A phenylalanine sat at the heart of this binding site, surrounded by loops bearing tyrosines and charged side chains. It belonged to a transferase, possibly a single domain of the enzyme, which served as the target for an 89-residue minibinder. All structures here were predicted, and every binding outcome was computed from them rather than measured.

Target sequence: MIEELEDETGAVIRYRRHANGRGLVAPTARVAESAYIEPTAYVEADARVGLDAYVGAGSWIDRGTTIGDRTFVGANVHIGAGSVVGSNVKIGSNAKIGSDAMIGNGARIERDAQLNPGSVITGRDAAPARDALRAAPRQARRAA

Starting binder: SSEEERREEDLRAARHILRTLAKEGASNEEVEDWLEFFVNPDGERELVVEQKADISSLSEEEIEELTEEIVDKVERGEDVYVTIEGSGQ

Modelled complex:
């Protein structure tokens, strides 16, 4: 089912209901069938959500963000555009993660955390990080 | 009601965590780490997990029972004591 919403400029944004959890997913987003997206969560254009990931109620996965396999995003989380979140990451409720952040495999982001744009958080587990993360340590402003 | 909606959200979240851990054959340490994350975000309660069996050995029924037990205690503000034990007992 396609649902349409207006943004603050009056533009119409279209979403699909993801089968597992009924969350709103932009047409160009790629969400694994096994991922669970709560009904009030949004996954925006070009975002990717991996196998068995969970996106909690009221959370907002912004444009172009990657969420790795088995990562858990709590309730009311905003993950800013272009961020790369690895596998097995635990993100507590109410966290605000700025754009272009890089969060390593197995990292834990506490509830209510606020991460600046471009933040780099190394993983807590010694998991092979090369599969899930981009190495983007530089300032994102002028890299394009 | 909003209380029922919150409980259902907690059930869905906990169920998802437990099913994923079972599907992946998670180690005892991974199980404790994930349950600590879910149960004790503020560090204010006690969690004790007694793992007498691998979580991958639990049936869907056993997973659901464990899910409900954990969520009930979390919502009551209680310490969480759970045993992961196959139905061989």
């Amino acid at each position: 089912m396609i649902e349409e919403l207006e943004d603050e400029t009056g533009a119409v944004i279209r979403y699909r209901r993801h089968a597992n959890g009924r969350g709103l997913v932009a047409p160009t987003a790629r969400v694994a069938e096994s991922a669970y997206i709560e009904p009030t969560a949004y996954v925006e254009a070009d975002a990717r959500v991996g196998l068995d990931a969970y996106v909690g109620a009221g959370s907002w996965i912004d444009r172009g963000t990657t969420i790795g396999d088995r990562t858990f995003v709590g309730a009311n989380v905003h993950i800013g555009a272009g961020s790369v979140v690895g596998s097995n990451v635990k993100i507590g409720s109410n966290a605000k993660i700025g754009s272009d952040a890089m969060i390593g495999n197995g990292a834990r982001i506490e509830r209510d955390a606020q991460l600046n744009p471009g933040s780099v958080i190394t993983g807590r587990d010694a998991a092979p990080a090369r599969d899930a993360l981009r190495a983007a340590p530089r300032q994102a402003r002028r890299a394009a | 009601s909003s209380e029922e909606e919150r409980r259902e959200e907690d059930l869905r979240a906990a169920r998802h965590i437990l099913r994923t851990l079972a599907k992946e054959g998670a180690s005892n340490e991974e199980v404790e780490d994930w349950l600590e994350f879910f149960v004790n975000p503020d560090g204010e309660r006690e969690l004790v997990v007694e793992q007498k069996a691998d979580i991958s050995s639990l049936s869907e029924e056993e997973i659901e029972e464990l899910t409900e037990e954990i969520v009930d205690k979390v919502e009551r503000g209680e310490d969480v004591y759970v045993t992961i034990e196959g139905s061989g007992q």

The binder met that phenylalanine, Phe72, with Ala13 and Ile17 from its first helix and Trp34 and Phe37 from its second. Each mutant was built on the running best, initially this starting binder, and compared with it.

## Tyr81His

The binder's Tyr81 lay on the second strand and had no lasting contact with the target. In the predictions, Tyr81His appeared to boost binding, and the mutant became the running best. Histidine did not engage the target either, so the contacts left the gain unexplained.

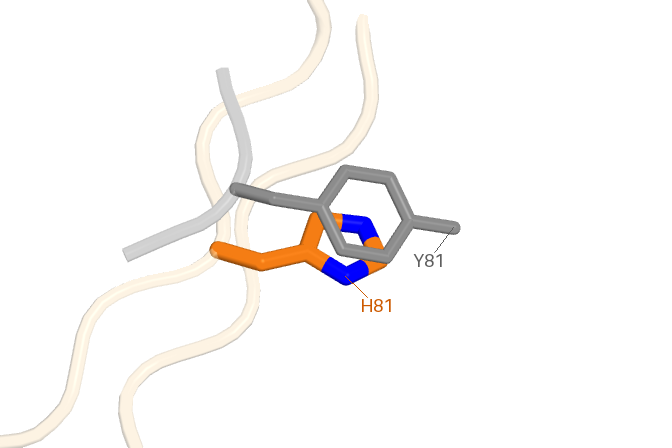
Tyr81His, with the old side chain in gray and the new in orange; target residues, otherwise blue, are too distant to be drawn. Dashes in these pictures mark polar contacts in a single prediction; some don't hold up in repeat predictions, and the text doesn't count them.

## Arg12Tyr

On the first helix, Arg12 rested against the target's Tyr36 and formed a salt bridge with its Glu38. Introduced into the binder, Arg12Tyr gave a much lower predicted affinity and was dropped. Tyrosine still met Tyr36 but could not pair charges with Glu38. That loss probably outweighed a new salt bridge between binder Asp33 and target Lys90.

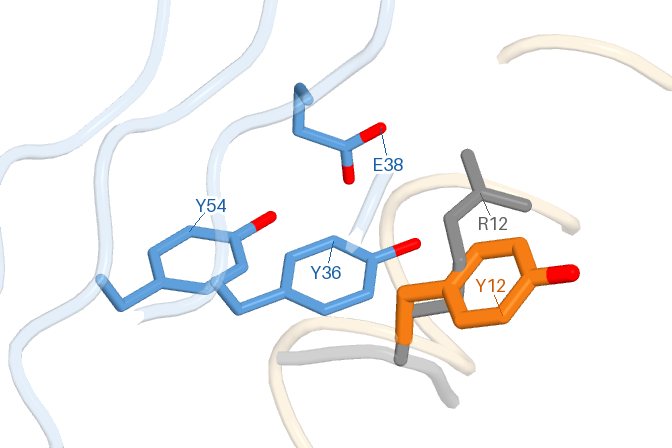
Arg12Tyr beside target Tyr36, Glu38 and Tyr54.

## His16Leu

One helical turn along, His16 lay against target Asp52 and Tyr54 and hydrogen-bonded to the backbone of Asp52. The binder was altered by His16Leu, and its modelled grip loosened sharply. The mutant could not be placed reliably on the target. Leucine's side chain cannot form hydrogen bonds, suggesting that histidine, which was kept, helped anchor the helix.

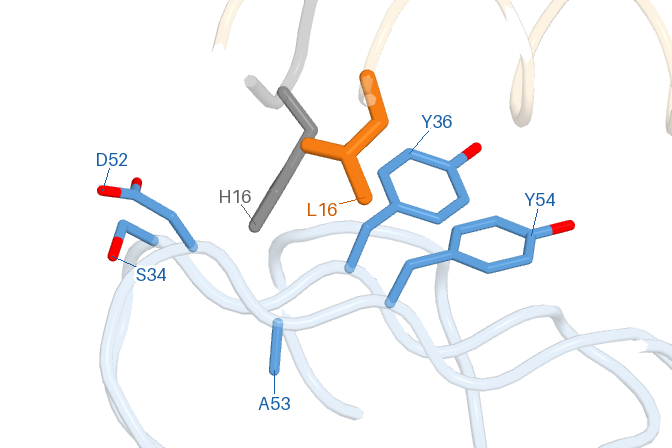
His16Leu with target residues including Tyr36, Asp52 and Tyr54.

## Pro41Glu

Pro41, in a binder loop, only grazed the target's Glu110 and Arg111. With Pro41Glu in place, the binder was predicted to outbind the running best, and the mutation was carried forward. Glutamate hydrogen-bonded to target Ser93, including its backbone, and settled against Ser93 and Arg111, while its own backbone bonded to Arg111. A side chain able to accept hydrogen bonds had apparently given the loop a foothold.

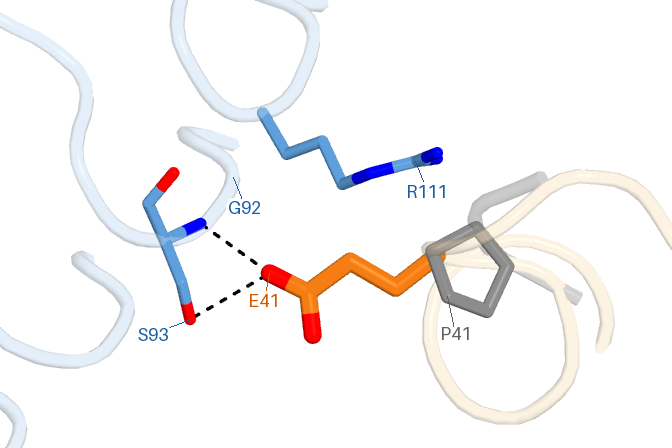
Pro41Glu near target Gly92, Ser93 and Arg111.

## Glu41Leu

Glu41Leu exchanged that glutamate, with its links to target Ser93 and Arg111, for a hydrophobic residue. By the computation, it severely compromised binding, so Glu41 stayed. Leucine touched target Phe72 instead, and binder Trp34 gained a hydrogen bond to target Asn88. Neither seemed to make up for the loop's lost polar contacts.

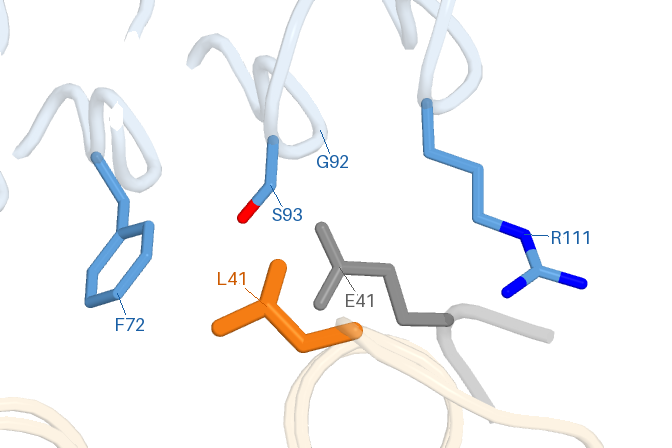
Glu41Leu with target Phe72, Gly92, Ser93 and Arg111.

## Glu9Met

Glu9, on the first helix, brushed the target's Glu38, Tyr54 and Ala57. Introducing Glu9Met reduced the computed affinity, and the mutant was set aside. Methionine made the same faint contacts, which offered no clear reason for the decline.

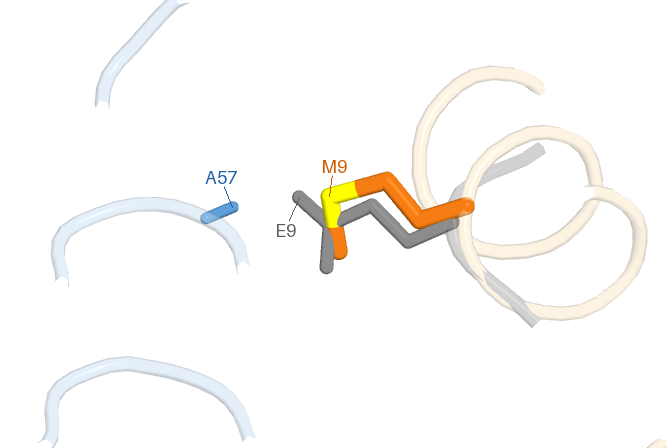
Glu9Met next to target Ala57.

## Phe37Ile

From the second helix, Phe37 nestled among target Phe72, Lys90, Ile91, Gly92 and Arg108. Once the binder was altered by Phe37Ile, its predicted hold was far looser, and phenylalanine was retained. No trustworthy bound arrangement emerged. Isoleucine is hydrophobic too, but its shorter, branched shape probably could not cover the surface that the flat ring did.

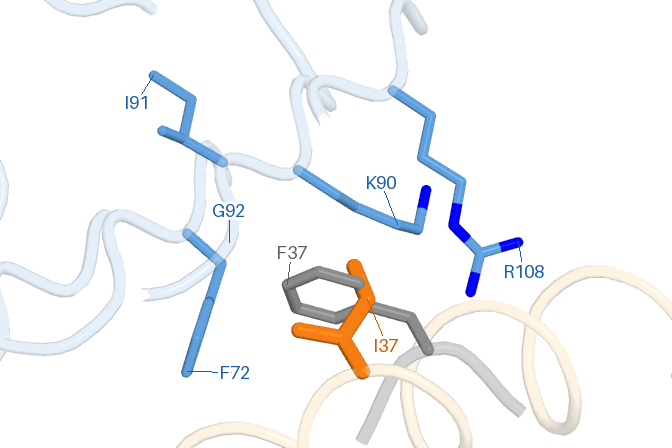
Phe37Ile among target Phe72, Lys90, Ile91, Gly92 and Arg108.

## Lys23His

Lys23, late in the first helix, leaned on target Asp52 and formed a salt bridge with it. Carrying Lys23His, the binder was expected to underperform the running best, which stood. Histidine found no steady partner on the target. Being shorter and mostly uncharged near neutral pH, it was likely a poor substitute opposite an aspartate.

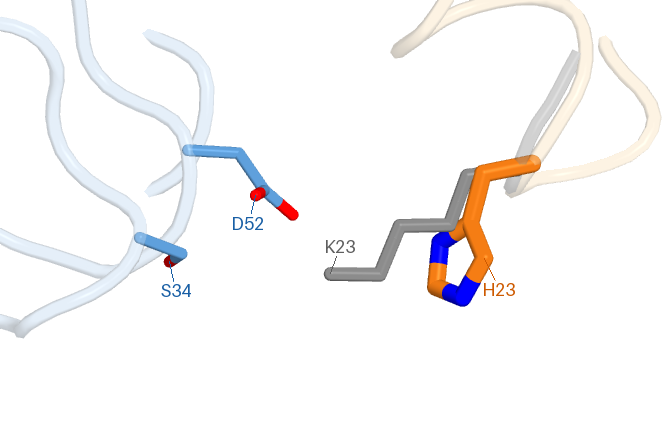
Lys23His near target Ser34 and Asp52.

## Glu3Ser

Glu3 sat at the beginning of the first helix, with no persistent target contact. In the modelling, Glu3Ser appeared to improve binding, and it joined Tyr81His and Pro41Glu in the running best. Serine made no steady contact either. An effect on the helix end or on overall charge was possible, but the interface supplied no explanation.

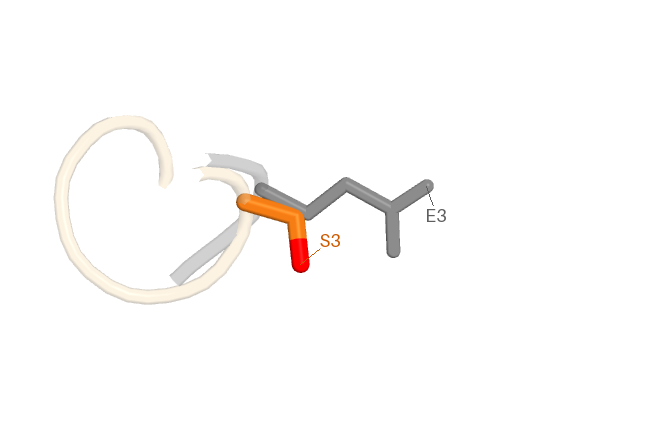
Glu3Ser, with no target residue near enough to be drawn.

## Glu24Met

The binder's Glu24 lay against target Arg70 from the far end of the first helix. Glu24Met gave a predicted affinity that was essentially conserved, and it was not adopted. Methionine rested on Arg70 as well, suggesting that a negative charge was not essential here, despite the positive neighbor.

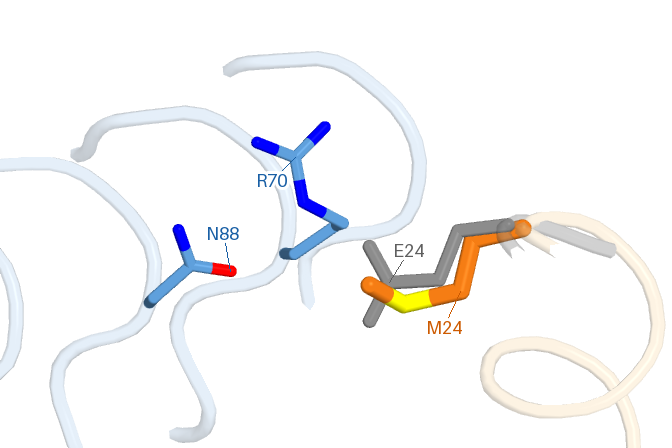
Glu24Met beside target Arg70 and Asn88.

## Trp34Asp

Trp34, on the second helix, spread its rings across target Phe72, Asn88 and Lys90. The binder was altered by Trp34Asp, and its computed grip weakened, so tryptophan remained.

Aspartate kept only Lys90, now with a salt bridge, while neighboring Asp33 gained a salt bridge and a backbone hydrogen bond to target Arg108. Elsewhere, binder Thr20 and Lys23 lost their packing against target Arg70 and Asp52, respectively, and binder Glu41 lost its bond to the target's Ser93 backbone. The large side chain may have helped seat the whole binder in a way that new charge pairs could not.

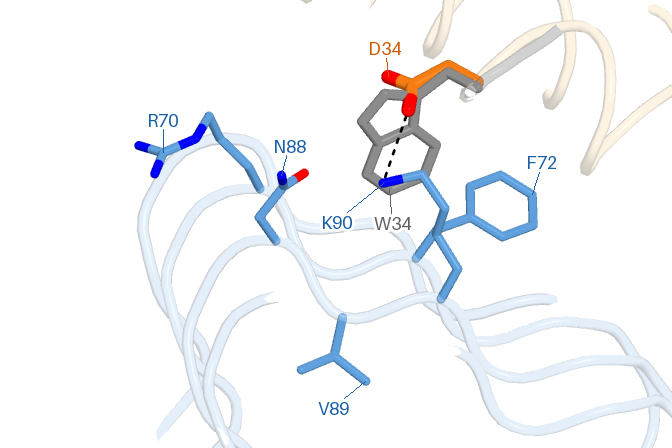
Trp34Asp with target residues including Phe72, Asn88 and Lys90.

## Glu41Asp

In the running best, Glu41 hydrogen-bonded to target Ser93 and lay against Arg111. With the shorter side chain of Glu41Asp, the binder was predicted to roughly match the running best, which kept its glutamate. Aspartate preserved the bonds to Ser93 but gave up the packing against Arg111. Taken with proline and leucine, this pointed to a carboxylate reaching Ser93 as the useful feature.

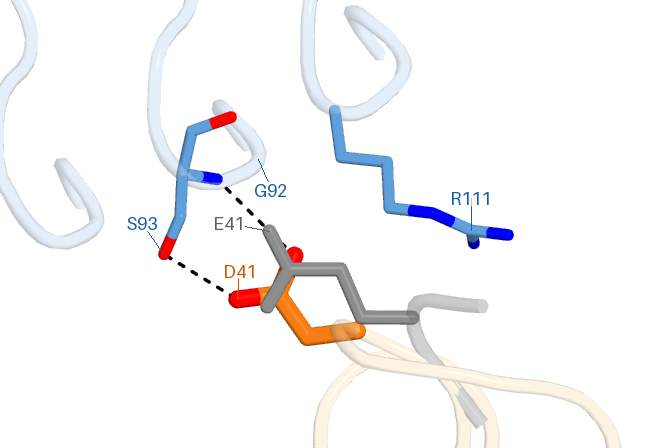
Glu41Asp near target Gly92, Ser93 and Arg111.

## Glu9Asp

By this stage, the binder's Glu9 rested against target Ala57. According to the predictions, Glu9Asp badly compromised binding, and it was discarded. Aspartate lost that contact and placed its negative charge near the target's Glu38. Repulsion may have contributed, but uncharged methionine had also fallen short, so glutamate's combination of length and polarity may have mattered too.

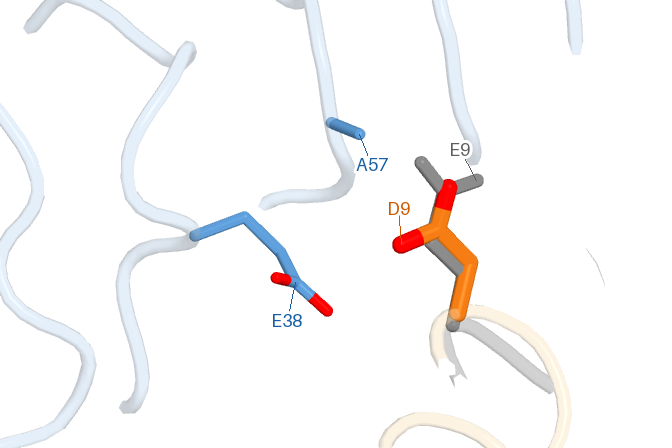
Glu9Asp with target Glu38 and Ala57.

## Phe37Trp

Phe37Trp enlarged the binder ring that touched target Phe72, Arg108 and the stretch from Lys90 to Gly92. The resulting modelled affinity was lower, and the running best was unchanged. Tryptophan kept Phe72, Lys90 and Arg108 but lost Ile91 and Gly92. The bigger ring probably fitted less closely, a cost that new salt bridges from binder Asp33 to Lys90 and Arg108 did not appear to cover.

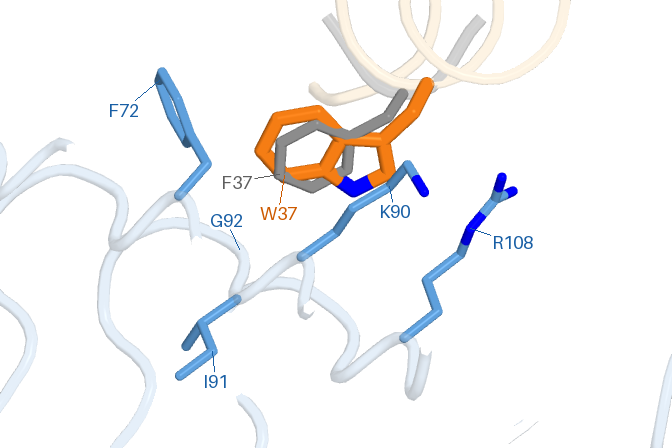
Phe37Trp among target Phe72, Lys90, Ile91, Gly92 and Arg108.

## Phe37Glu

The target residues around the binder's Phe37 included the positively charged Lys90 and Arg108, and Phe37Glu put a negative charge at that position. The predicted grip loosened drastically, and the mutation was rejected. The modelling found no dependable placement for this mutant. Lysine and arginine also offer hydrocarbon stems for packing, and together with Phe72 they seemed to favor a ring over an opposite charge.

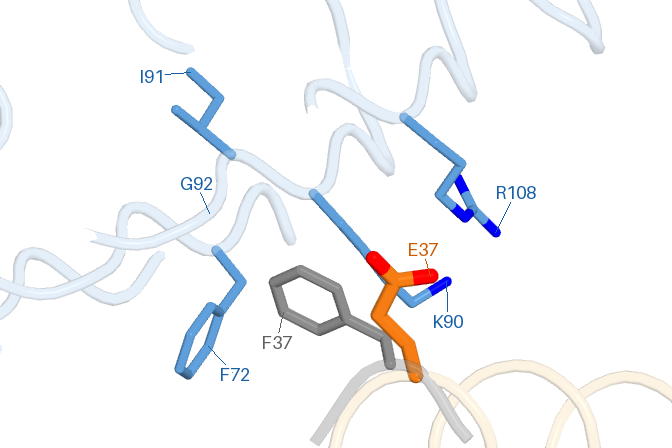
Phe37Glu with target Phe72, Lys90, Ile91, Gly92 and Arg108.

## Lys23Val

Lys23Val put a small, branched residue where the binder's lysine had paired with target Asp52. With it in place, the binder was computed to fall far behind the running best, so lysine stayed. Valine made no lasting target contact, and binder Thr20 came away from target Arg70. As with histidine, the missing salt bridge was a likely cause, perhaps compounded by valine's poor fit in helices.

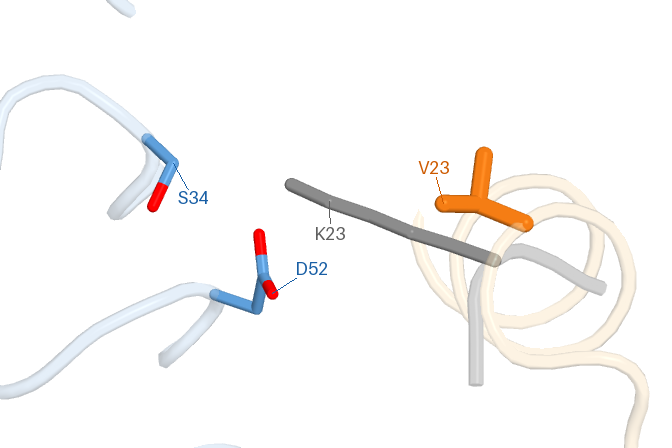
Lys23Val near target Ser34 and Asp52.

## Glu24Ser

Glu24Ser shortened the binder side chain that lay against target Arg70. In the predictions it appeared neutral, and glutamate was left in place. Serine only skimmed Arg70, which, alongside the methionine result, suggested that neither charge nor bulk counted for much here.

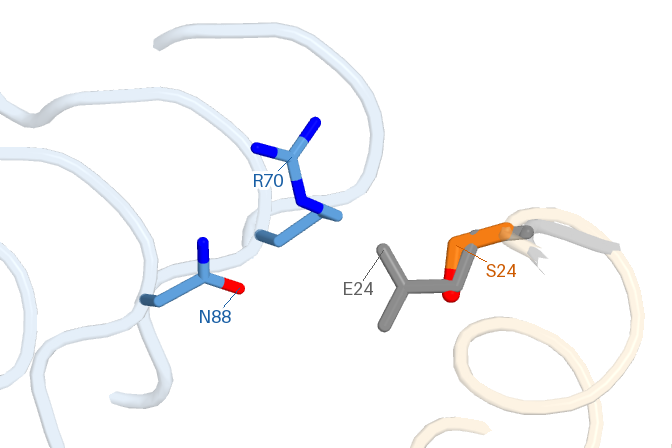
Glu24Ser beside target Arg70 and Asn88.

## What the predictions favored

The best design overall was Glu3Ser + Pro41Glu + Tyr81His. It was predicted to bind far better than the start, with a confidently modelled interface.

Final binder: SSSEERREEDLRAARHILRTLAKEGASNEEVEDWLEFFVNEDGERELVVEQKADISSLSEEEIEELTEEIVDKVERGEDVHVTIEGSGQ

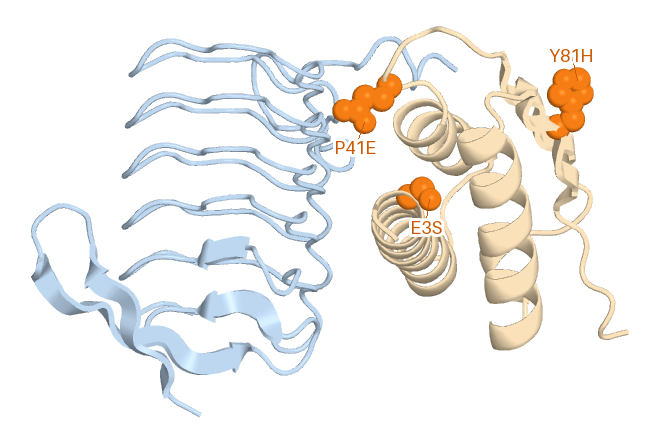
The final complex, with the target in pale blue, the binder in pale orange and the side chains that differ from the start as orange spheres.

The predictions favored an aromatic center against target Phe72: phenylalanine at binder position 37 and tryptophan at 34, next to the untested Ala13 and Ile17. Around it, they favored well-placed polar partners, namely binder Arg12 for target Glu38, His16 and Lys23 for target Asp52, and glutamate or aspartate at 41 for target Ser93. Glutamate was the best residue tried at 9, position 24 was tolerant, and Ser3 and His81 helped without steady contacts.

The changes to avoid, by these predictions, were reshaping the ring at 37, trading either central aromatic for an acid, bringing a negative charge close to target Glu38, and replacing the binder's polar anchors with side chains that could not keep their hydrogen bonds or salt bridges.